# Design review: a minibinder for a Bacillales HAD family hydrolase

The starting design was a 94-residue minibinder that laid three helices against a largely helical, acidic face of its target, a HAD family hydrolase from Bacillales. All structures and binding outcomes described here were computed, and none was measured.

Target sequence: MTLKLAFEAVKKFHETFEHPVGASPQRLSPGRKAARLAWMQEELNEFEEAATLEDEVDAMIDELYFVLGTLVEMGVEPGPIFDIVQHANMSKVWPDGKVHKNEMGKTIKPPAWEDPFDKIRTEIHRQKNKES

Starting binder sequence: SGPIAWLILRIEKLIPRAERTARVLRGELAEARADGSEAGRKRAPELEERIRRQLRKIPALTRLLPAVEEIRRRGGDSPEAEREAEQAFIDYVQ

The predicted pose of the binder on its target:
Amino acid sequence: MTLKLAFEAVKKFHETFEHPVGASPQRLSPGRKAARLAWMQEELNEFEEAATLEDEVDAMIDELYFVLGTLVEMGVEPGPIFDIVQHANMSKVWPDGKVHKNEMGKTIKPPAWEDPFDKIRTEIHRQKNKES
Amino acid sequence: SGPIAWLILRIEKLIPRAERTARVLRGELAEARADGSEAGRKRAPELEERIRRQLRKIPALTRLLPAVEEIRRRGGDSPEAEREAEQAFIDYVQ
Repeated sequence: MTLKLAFEAVKKFHETFEHPVGASPQRLSPGRKAARLAWMQEELNEFEEAATLEDEVDAMIDELYFVLGTLVEMGVEPGPIFDIVQHANMSKVWPDGKVHKNEMGKTIKPPAWEDPFDKIRTEIHRQKNKES
Repeated sequence: SGPIAWLILRIEKLIPRAERTARVLRGELAEARADGSEAGRKRAPELEERIRRQLRKIPALTRLLPAVEEIRRRGGDSPEAEREAEQAFIDYVQ
């Protein structure tokens, strides 16, 4: 299952249970944010409290489901943004295939490292125009 | 169907999960008490607190379920009933 397919499955769930589906990228209203936060916090509590592997995994899958559902309500497709973040995270690896650290043990970013923020902003704007 | 029906199903999932967690923790507590080591003595109070959390959670969820069902009975799937049911769950989490 790709991240796009998982997002679309959760979107179908929202359509079936009449949960909100955002037409284009937008912030949640305070009330919607509070509801989503409560659902996600409960699953974090469930993960913390679980005493078996099965319940820990169930809590983490439910948490993932709620994270994707929050993006469905916001009208934000996660795949392209996840790719931008993943690329940025992996760009901390130097051309020799290693992560380098200074004398203090802090990771040193290679010259090719890029802050993902501008690409994320651009992608969100691209999605807004696609949905219009 | 609808958001309140889903919330009812969600609460119905949470109750047996809390009951299972309490049951597993009670078994671990019995093992910790029988262990007799310093590690076992340190672990027992932590397990007791985790069990107490579940014993508080179970009746809270058991009361929440009929409260949400009553909200749905009174207001159907109206936007007002949905907000009221969601607020009840928010209050429970907090």

On the binder's first helix, W6 nestled among target F13, F17, H19, W39 and F66. Further along, binder R10, K13, R17 and R20 formed a basic stripe that paired with target E43, E46, D55, D58 and D62. The second helix added polar contacts, including salt bridges from K57 to target E42, E46 and E49. The third set F89, I90 and V93 around target A38.

## 1. Y92E

The predicted effect of Y92E, in the third helix, was negative. The tyrosine had rested against target E42, whereas the glutamate found no lasting partner, and several contacts shifted elsewhere. Losing the ring and bringing a negative charge near an acidic residue may both have contributed.

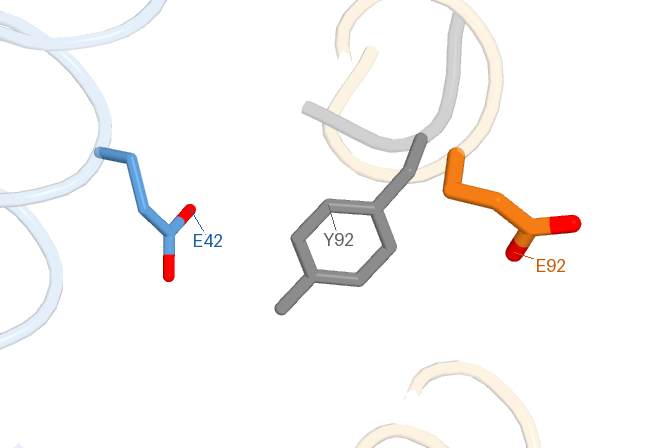
Y92E beside target E42, with the old side chain in gray, the new one in orange and the target residue in blue. Here and below, any dashes link polar atoms that lie close in one sampled model; the description keeps to bonds found in a majority of the models.

## 2. V24S

V24S, in the first helix, also had a negative predicted effect. Valine had packed against target A51 and T52, which serine only grazed. The smaller, polar side chain probably covered this loop less well.

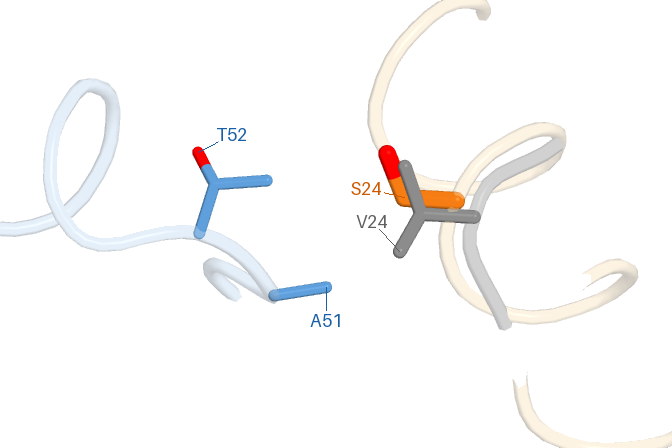
V24S with target A51 and T52.

## 3. Q54Y

For Q54Y, in the second helix, the prediction was negative. Glutamine's hydrogen bond to target E49 gave way to tyrosine packing against the same residue. That carboxylate appeared better served by an amide donor than by a nearby ring.

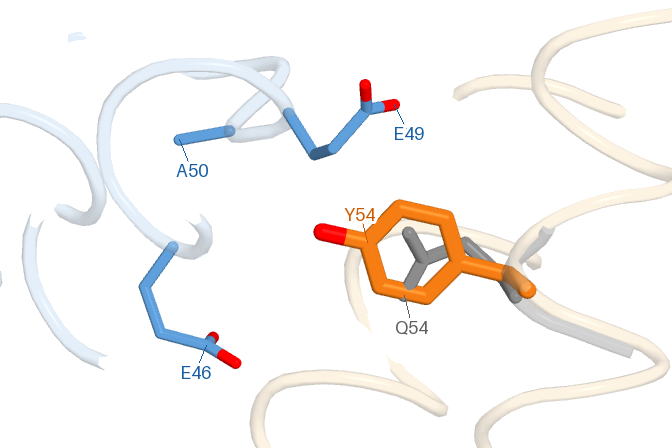
Q54Y with target E46, E49 and A50.

## 4. V93Q

V93Q, near the end of the third helix, was predicted to be neutral, so the starting design remained the running best. Glutamine kept valine's packing against target A38 and Q41 and added hydrogen bonds to target E42 and the A38 backbone. However, binder I90 lost contact with target A35 and A38, which may have cancelled any gain.

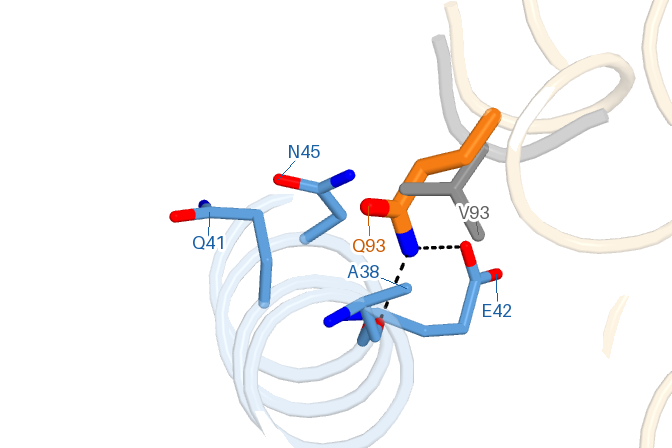
V93Q among target A38, Q41, E42 and N45.

## 5. P16E

P16E had a positive predicted effect and entered the running best. Neither residue made a lasting contact with the target, so the interface did not explain the gain. Proline lacks the backbone NH needed for helical hydrogen bonding, and replacing it may have steadied the first helix next to binder R17.

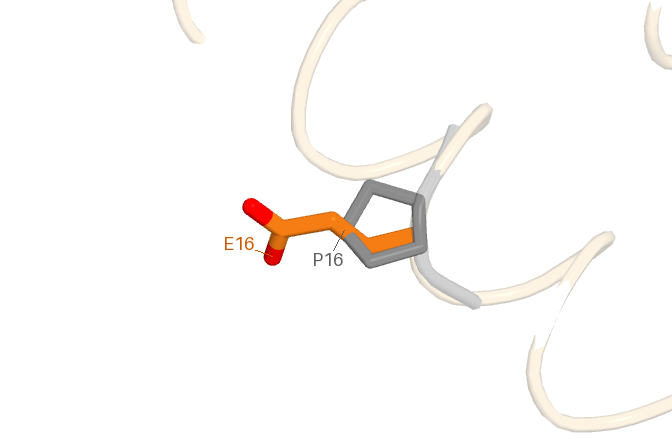
P16E, with no target residue close enough to draw.

## 6. E31A

The predicted effect of E31A was neutral, and the mutation was not kept. This first-helix position engaged the target with neither glutamate nor alanine, consistent with a side chain that mattered little to the interface.

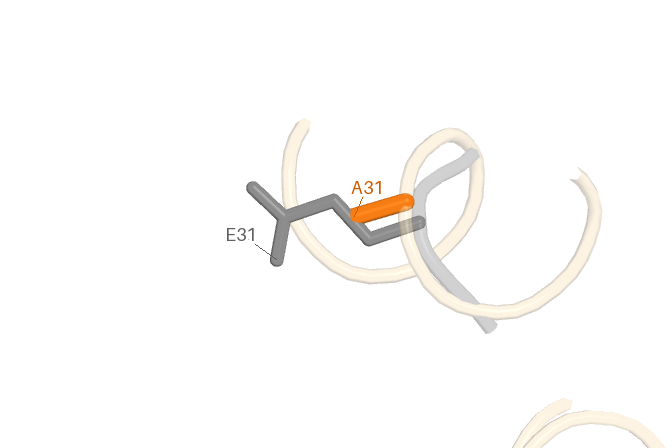
E31A, with no target residue in drawing range.

## 7. R17N

R17N, in the first helix, came out negative in the prediction. Arginine had formed salt bridges with target E43, E46, D58 and D62, while asparagine managed only a hydrogen bond to E46. This acidic cluster likely needed the charge and reach that a short, neutral amide could not supply.

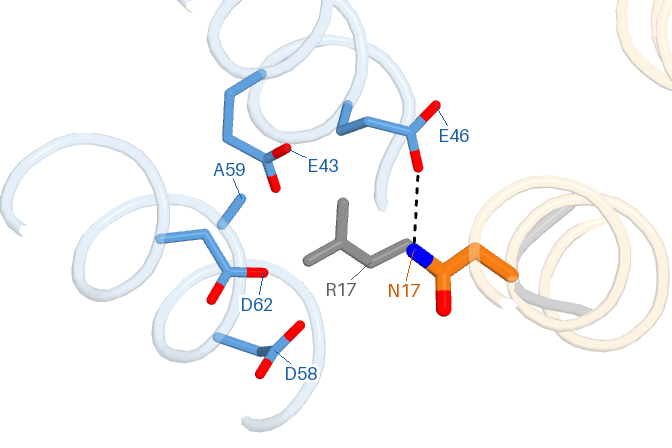
R17N facing target E43, E46, D58, A59 and D62.

## 8. R10Y

With R10Y, also in the first helix, the predicted effect was positive, and the mutation joined P16E in the running best. Tyrosine preserved the packing against target E43 and F66 and replaced the salt bridge to E43 with a hydrogen bond. The position lay where the target's aromatic and acidic patches met, and a ring tipped with a hydroxyl plausibly suited both.

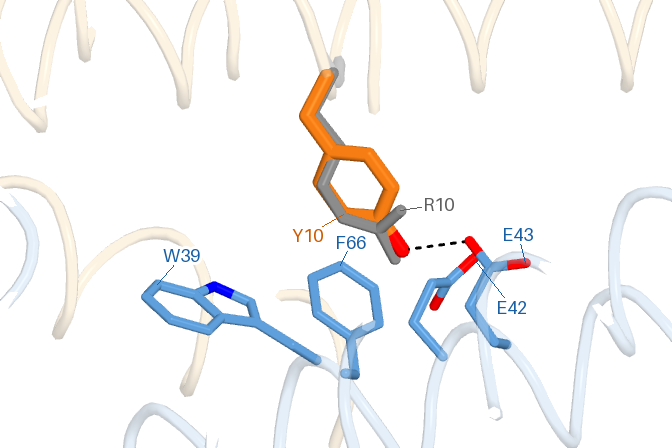
R10Y with target W39, E42, E43 and F66.

## 9. E86D

E86D, in the third helix, left the prediction essentially unchanged and was set aside. Aspartate retained the salt bridge to target R32 and lay against target A35. Binder E82 also paired with R32, while binder P3 lost contact with target E18. Either length of acidic side chain seemed adequate here.

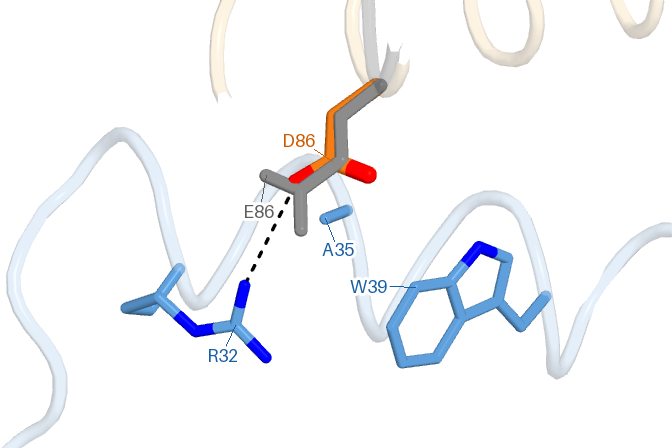
E86D with target R32, A35 and W39.

## 10. A67K

A67K, in the second helix, was neutral in the prediction and was not adopted. Neither side chain held a target contact. Elsewhere, binder R17 gained packing against target E46, while binder P3 lost target E18 and binder Y92 lost a hydrogen bond to target E42, with no evident net consequence.

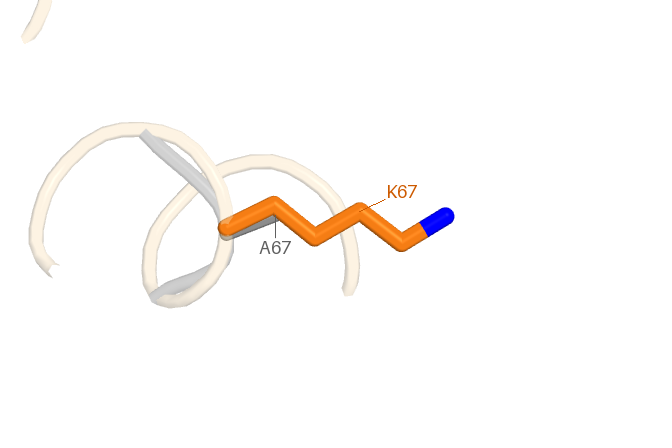
A67K, with no target residue near enough to show.

## 11. L7Q, P45V and E82A

Together, L7Q, P45V and E82A, one in each helix, had a neutral predicted effect and were dropped. Binder position 7 only brushed target W39 before and after, position 45 had no steady partner, and E82A removed a marginal contact with target R32. None of the replaced side chains had contributed much to the interface.

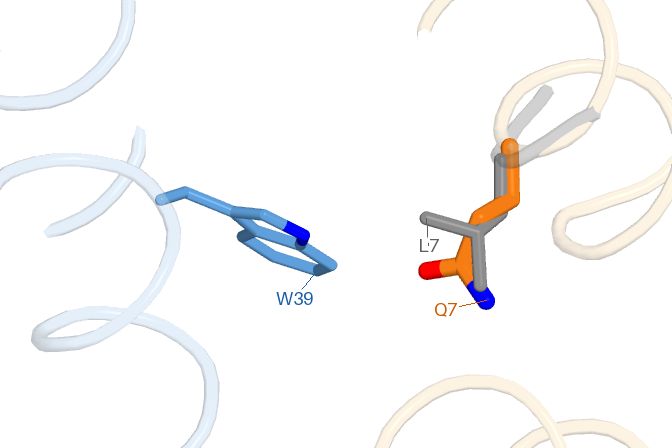
L7Q beside target W39.

## 12. R56V

R56V made no appreciable predicted difference, and the running best stood. Neither arginine nor valine held on to the target from this second-helix position, suggesting that a positive charge without a partner added little, even against an acidic target.

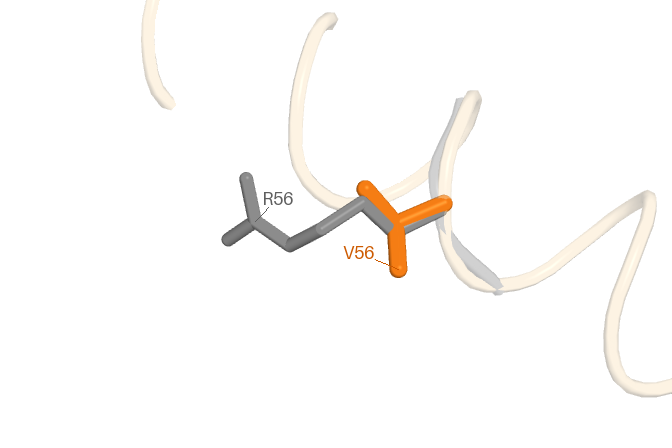
R56V, with no target residue close enough to appear.

## 13. Y10R, E12Q and R56E

The variant combining Y10R, E12Q and R56E had a negative predicted effect. The restored arginine formed salt bridges with target E43 and D62 in place of tyrosine's hydrogen bond to E43, while binder positions 12 and 56 remained without steady contacts. Undoing the earlier gain from tyrosine was a likely cause, although this variant did not separate the three mutations.

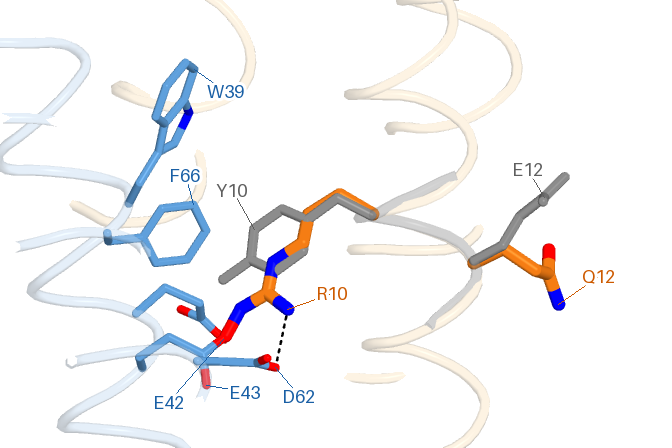
Y10R and E12Q with target W39, E42, E43, D62 and F66.

## 14. L9M, K13R and K42E

The prediction for L9M, K13R and K42E was neutral, and none was carried forward. In the first helix, methionine packed against target F17, which leucine had only skimmed. Arginine kept lysine's salt bridge to target D62 but lost the one to D58, so gain and loss may have balanced. Binder position 42, in the second helix, had no steady partner either way.

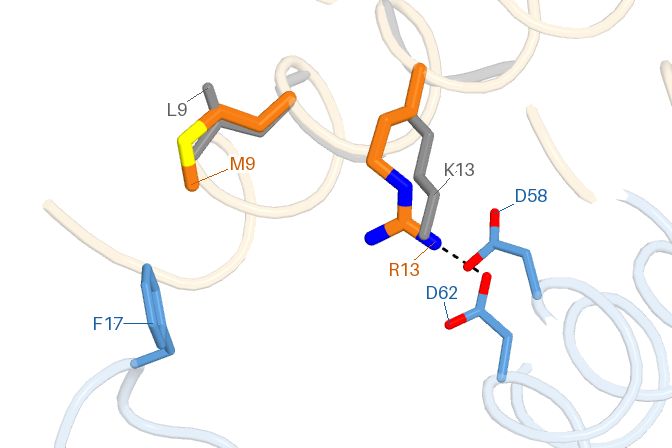
K13R and L9M with target F17, D58 and D62.

## 15. Y10R, K42R and E80A

Combining Y10R with K42R and E80A gave a negative predicted effect. Arginine again paired with target E43 and packed against F66, while binder positions 42 and 80 made no lasting contacts. A second setback with different accompanying mutations strengthened the inference that position 10 preferred tyrosine.

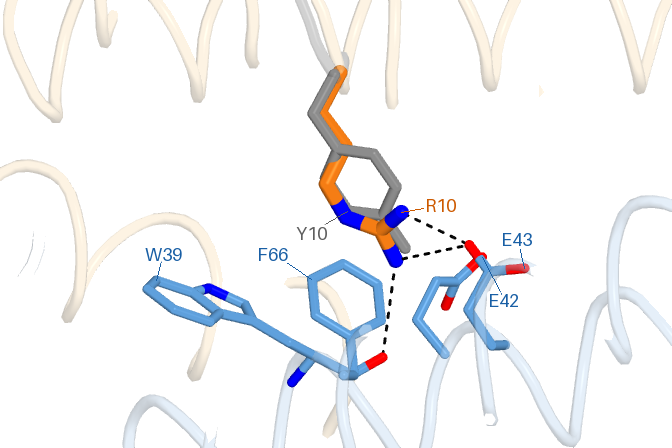
Y10R with target W39, E42, E43 and F66.

## 16. E12Q, E69R and Q94N

The joint predicted effect of E12Q, E69R and Q94N was positive, and all three entered the running best. They sat in the first helix, second helix and C-terminal tail, respectively, with no steady target contact before or after to explain the result. The binder's more positive net charge may have complemented the acidic target, but no single mutation could be credited.

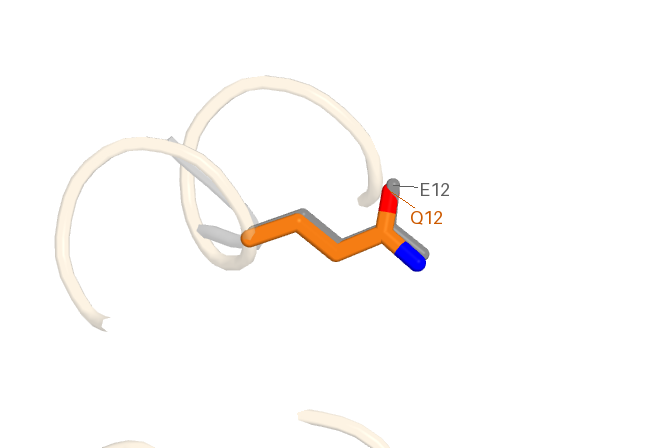
E12Q, with no target residue within drawing distance.

## 17. R20K, T21Q and F89L

As a set, R20K, T21Q and F89L were negative in the prediction. In the first helix, lysine kept the salt bridge to target D55 and added one to E54. Glutamine hydrogen-bonded to target D55 and the A51 backbone, where threonine had made only glancing contact.

In the third helix, however, leucine scarcely reached target W39, whereas phenylalanine had packed against A38, W39 and E42. Binder P3 and E86 also lost packing. These losses may have outweighed the new polar contacts, though the mutations were not tested separately.

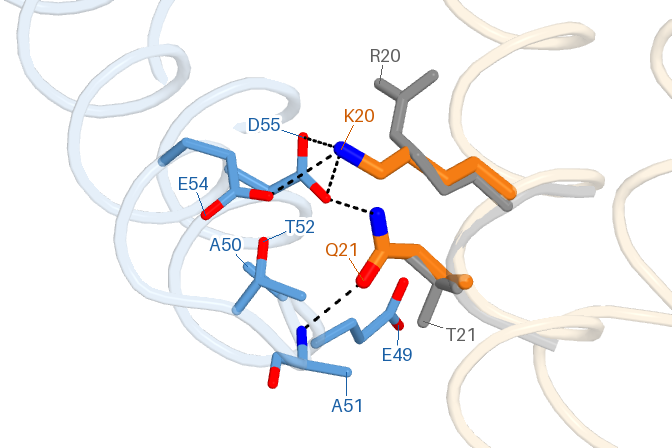
T21Q and R20K with target E49, A50, A51, T52, E54 and D55.

## 18. E28R

E28R, in the first helix, had a neutral predicted effect and was not retained. Arginine packed against target A51 and hydrogen-bonded to its backbone, where glutamate had hardly made contact. The cost of ordering a long, flexible side chain may have offset these additions.

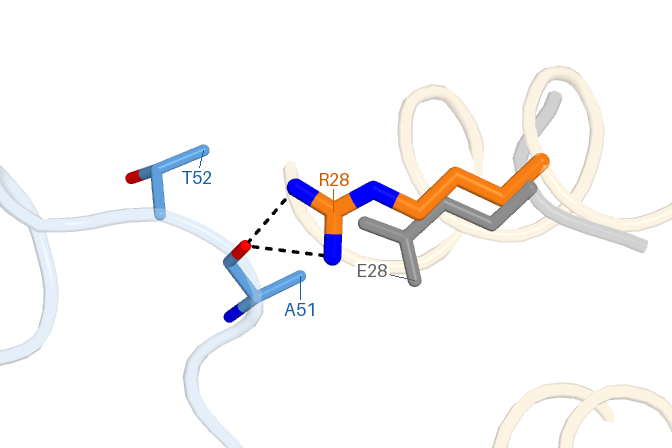
E28R beside target A51 and T52.

## 19. R53N

For R53N, in the second helix, the predicted effect was neutral, leaving the running best unchanged. Arginine had only grazed target E48, so little was apparently lost when asparagine made no lasting contact.

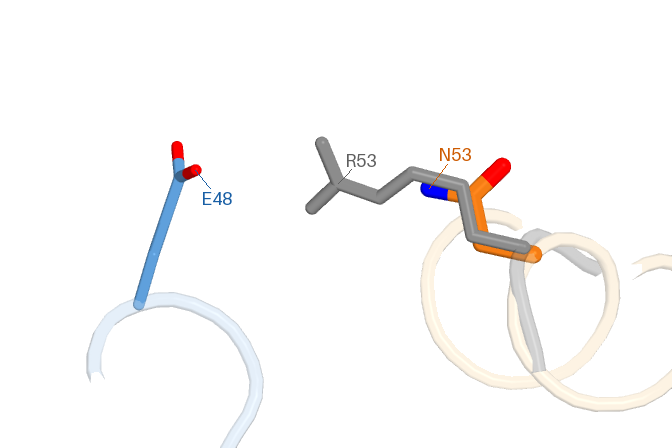
R53N near target E48.

## The final design

The best design overall was variant 16, carrying R10Y, E12Q, P16E, E69R and Q94N. It was predicted to be far better than the start, and its interface was modelled with confidence.

Final binder sequence: SGPIAWLILYIQKLIERAERTARVLRGELAEARADGSEAGRKRAPELEERIRRQLRKIPALTRLLPAVREIRRRGGDSPEAEREAEQAFIDYVN

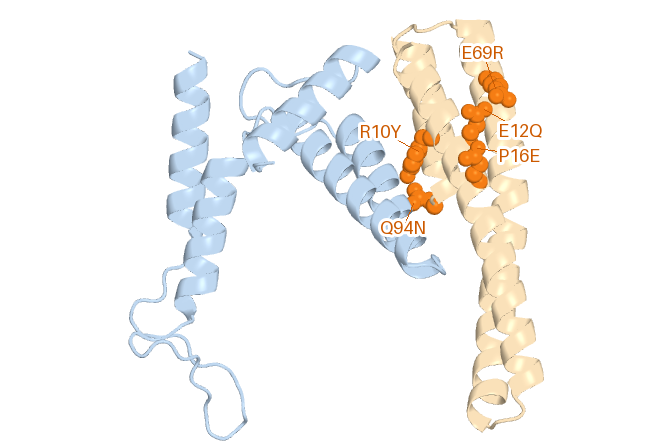
The final complex, with the target in pale blue, the binder in pale orange and side chains that differ from the start as orange spheres.

## What this target wants from a binder

The predictions favored a first helix with aromatic residues followed by basic ones. Binder W6 occupied the target's aromatic patch, and tyrosine was preferred to arginine at position 10, beside target E43 and F66. Binder K13, R17 and R20 then met the acidic patch, with the clearest evidence for a long, positive side chain at position 17.

Around that core, they favored a nonpolar side chain at binder position 24, a hydrogen-bonding glutamine at 54 and tyrosine over glutamate at 92. Phenylalanine at 89 looked worth keeping, on less direct evidence, and either acid served at 86. Binder W6, K57 and I90 made broad contacts but were never mutated, so their importance rested on the structures alone.

Away from the contacts, the predictions favored replacing the first-helix proline at position 16 and, tentatively, a more positive net charge, although several single charge changes were neutral and P16E added an acid. They argued against trimming well-packed side chains, placing an acid beside target E42, or assuming that extra hydrogen bonds and salt bridges would improve predicted binding.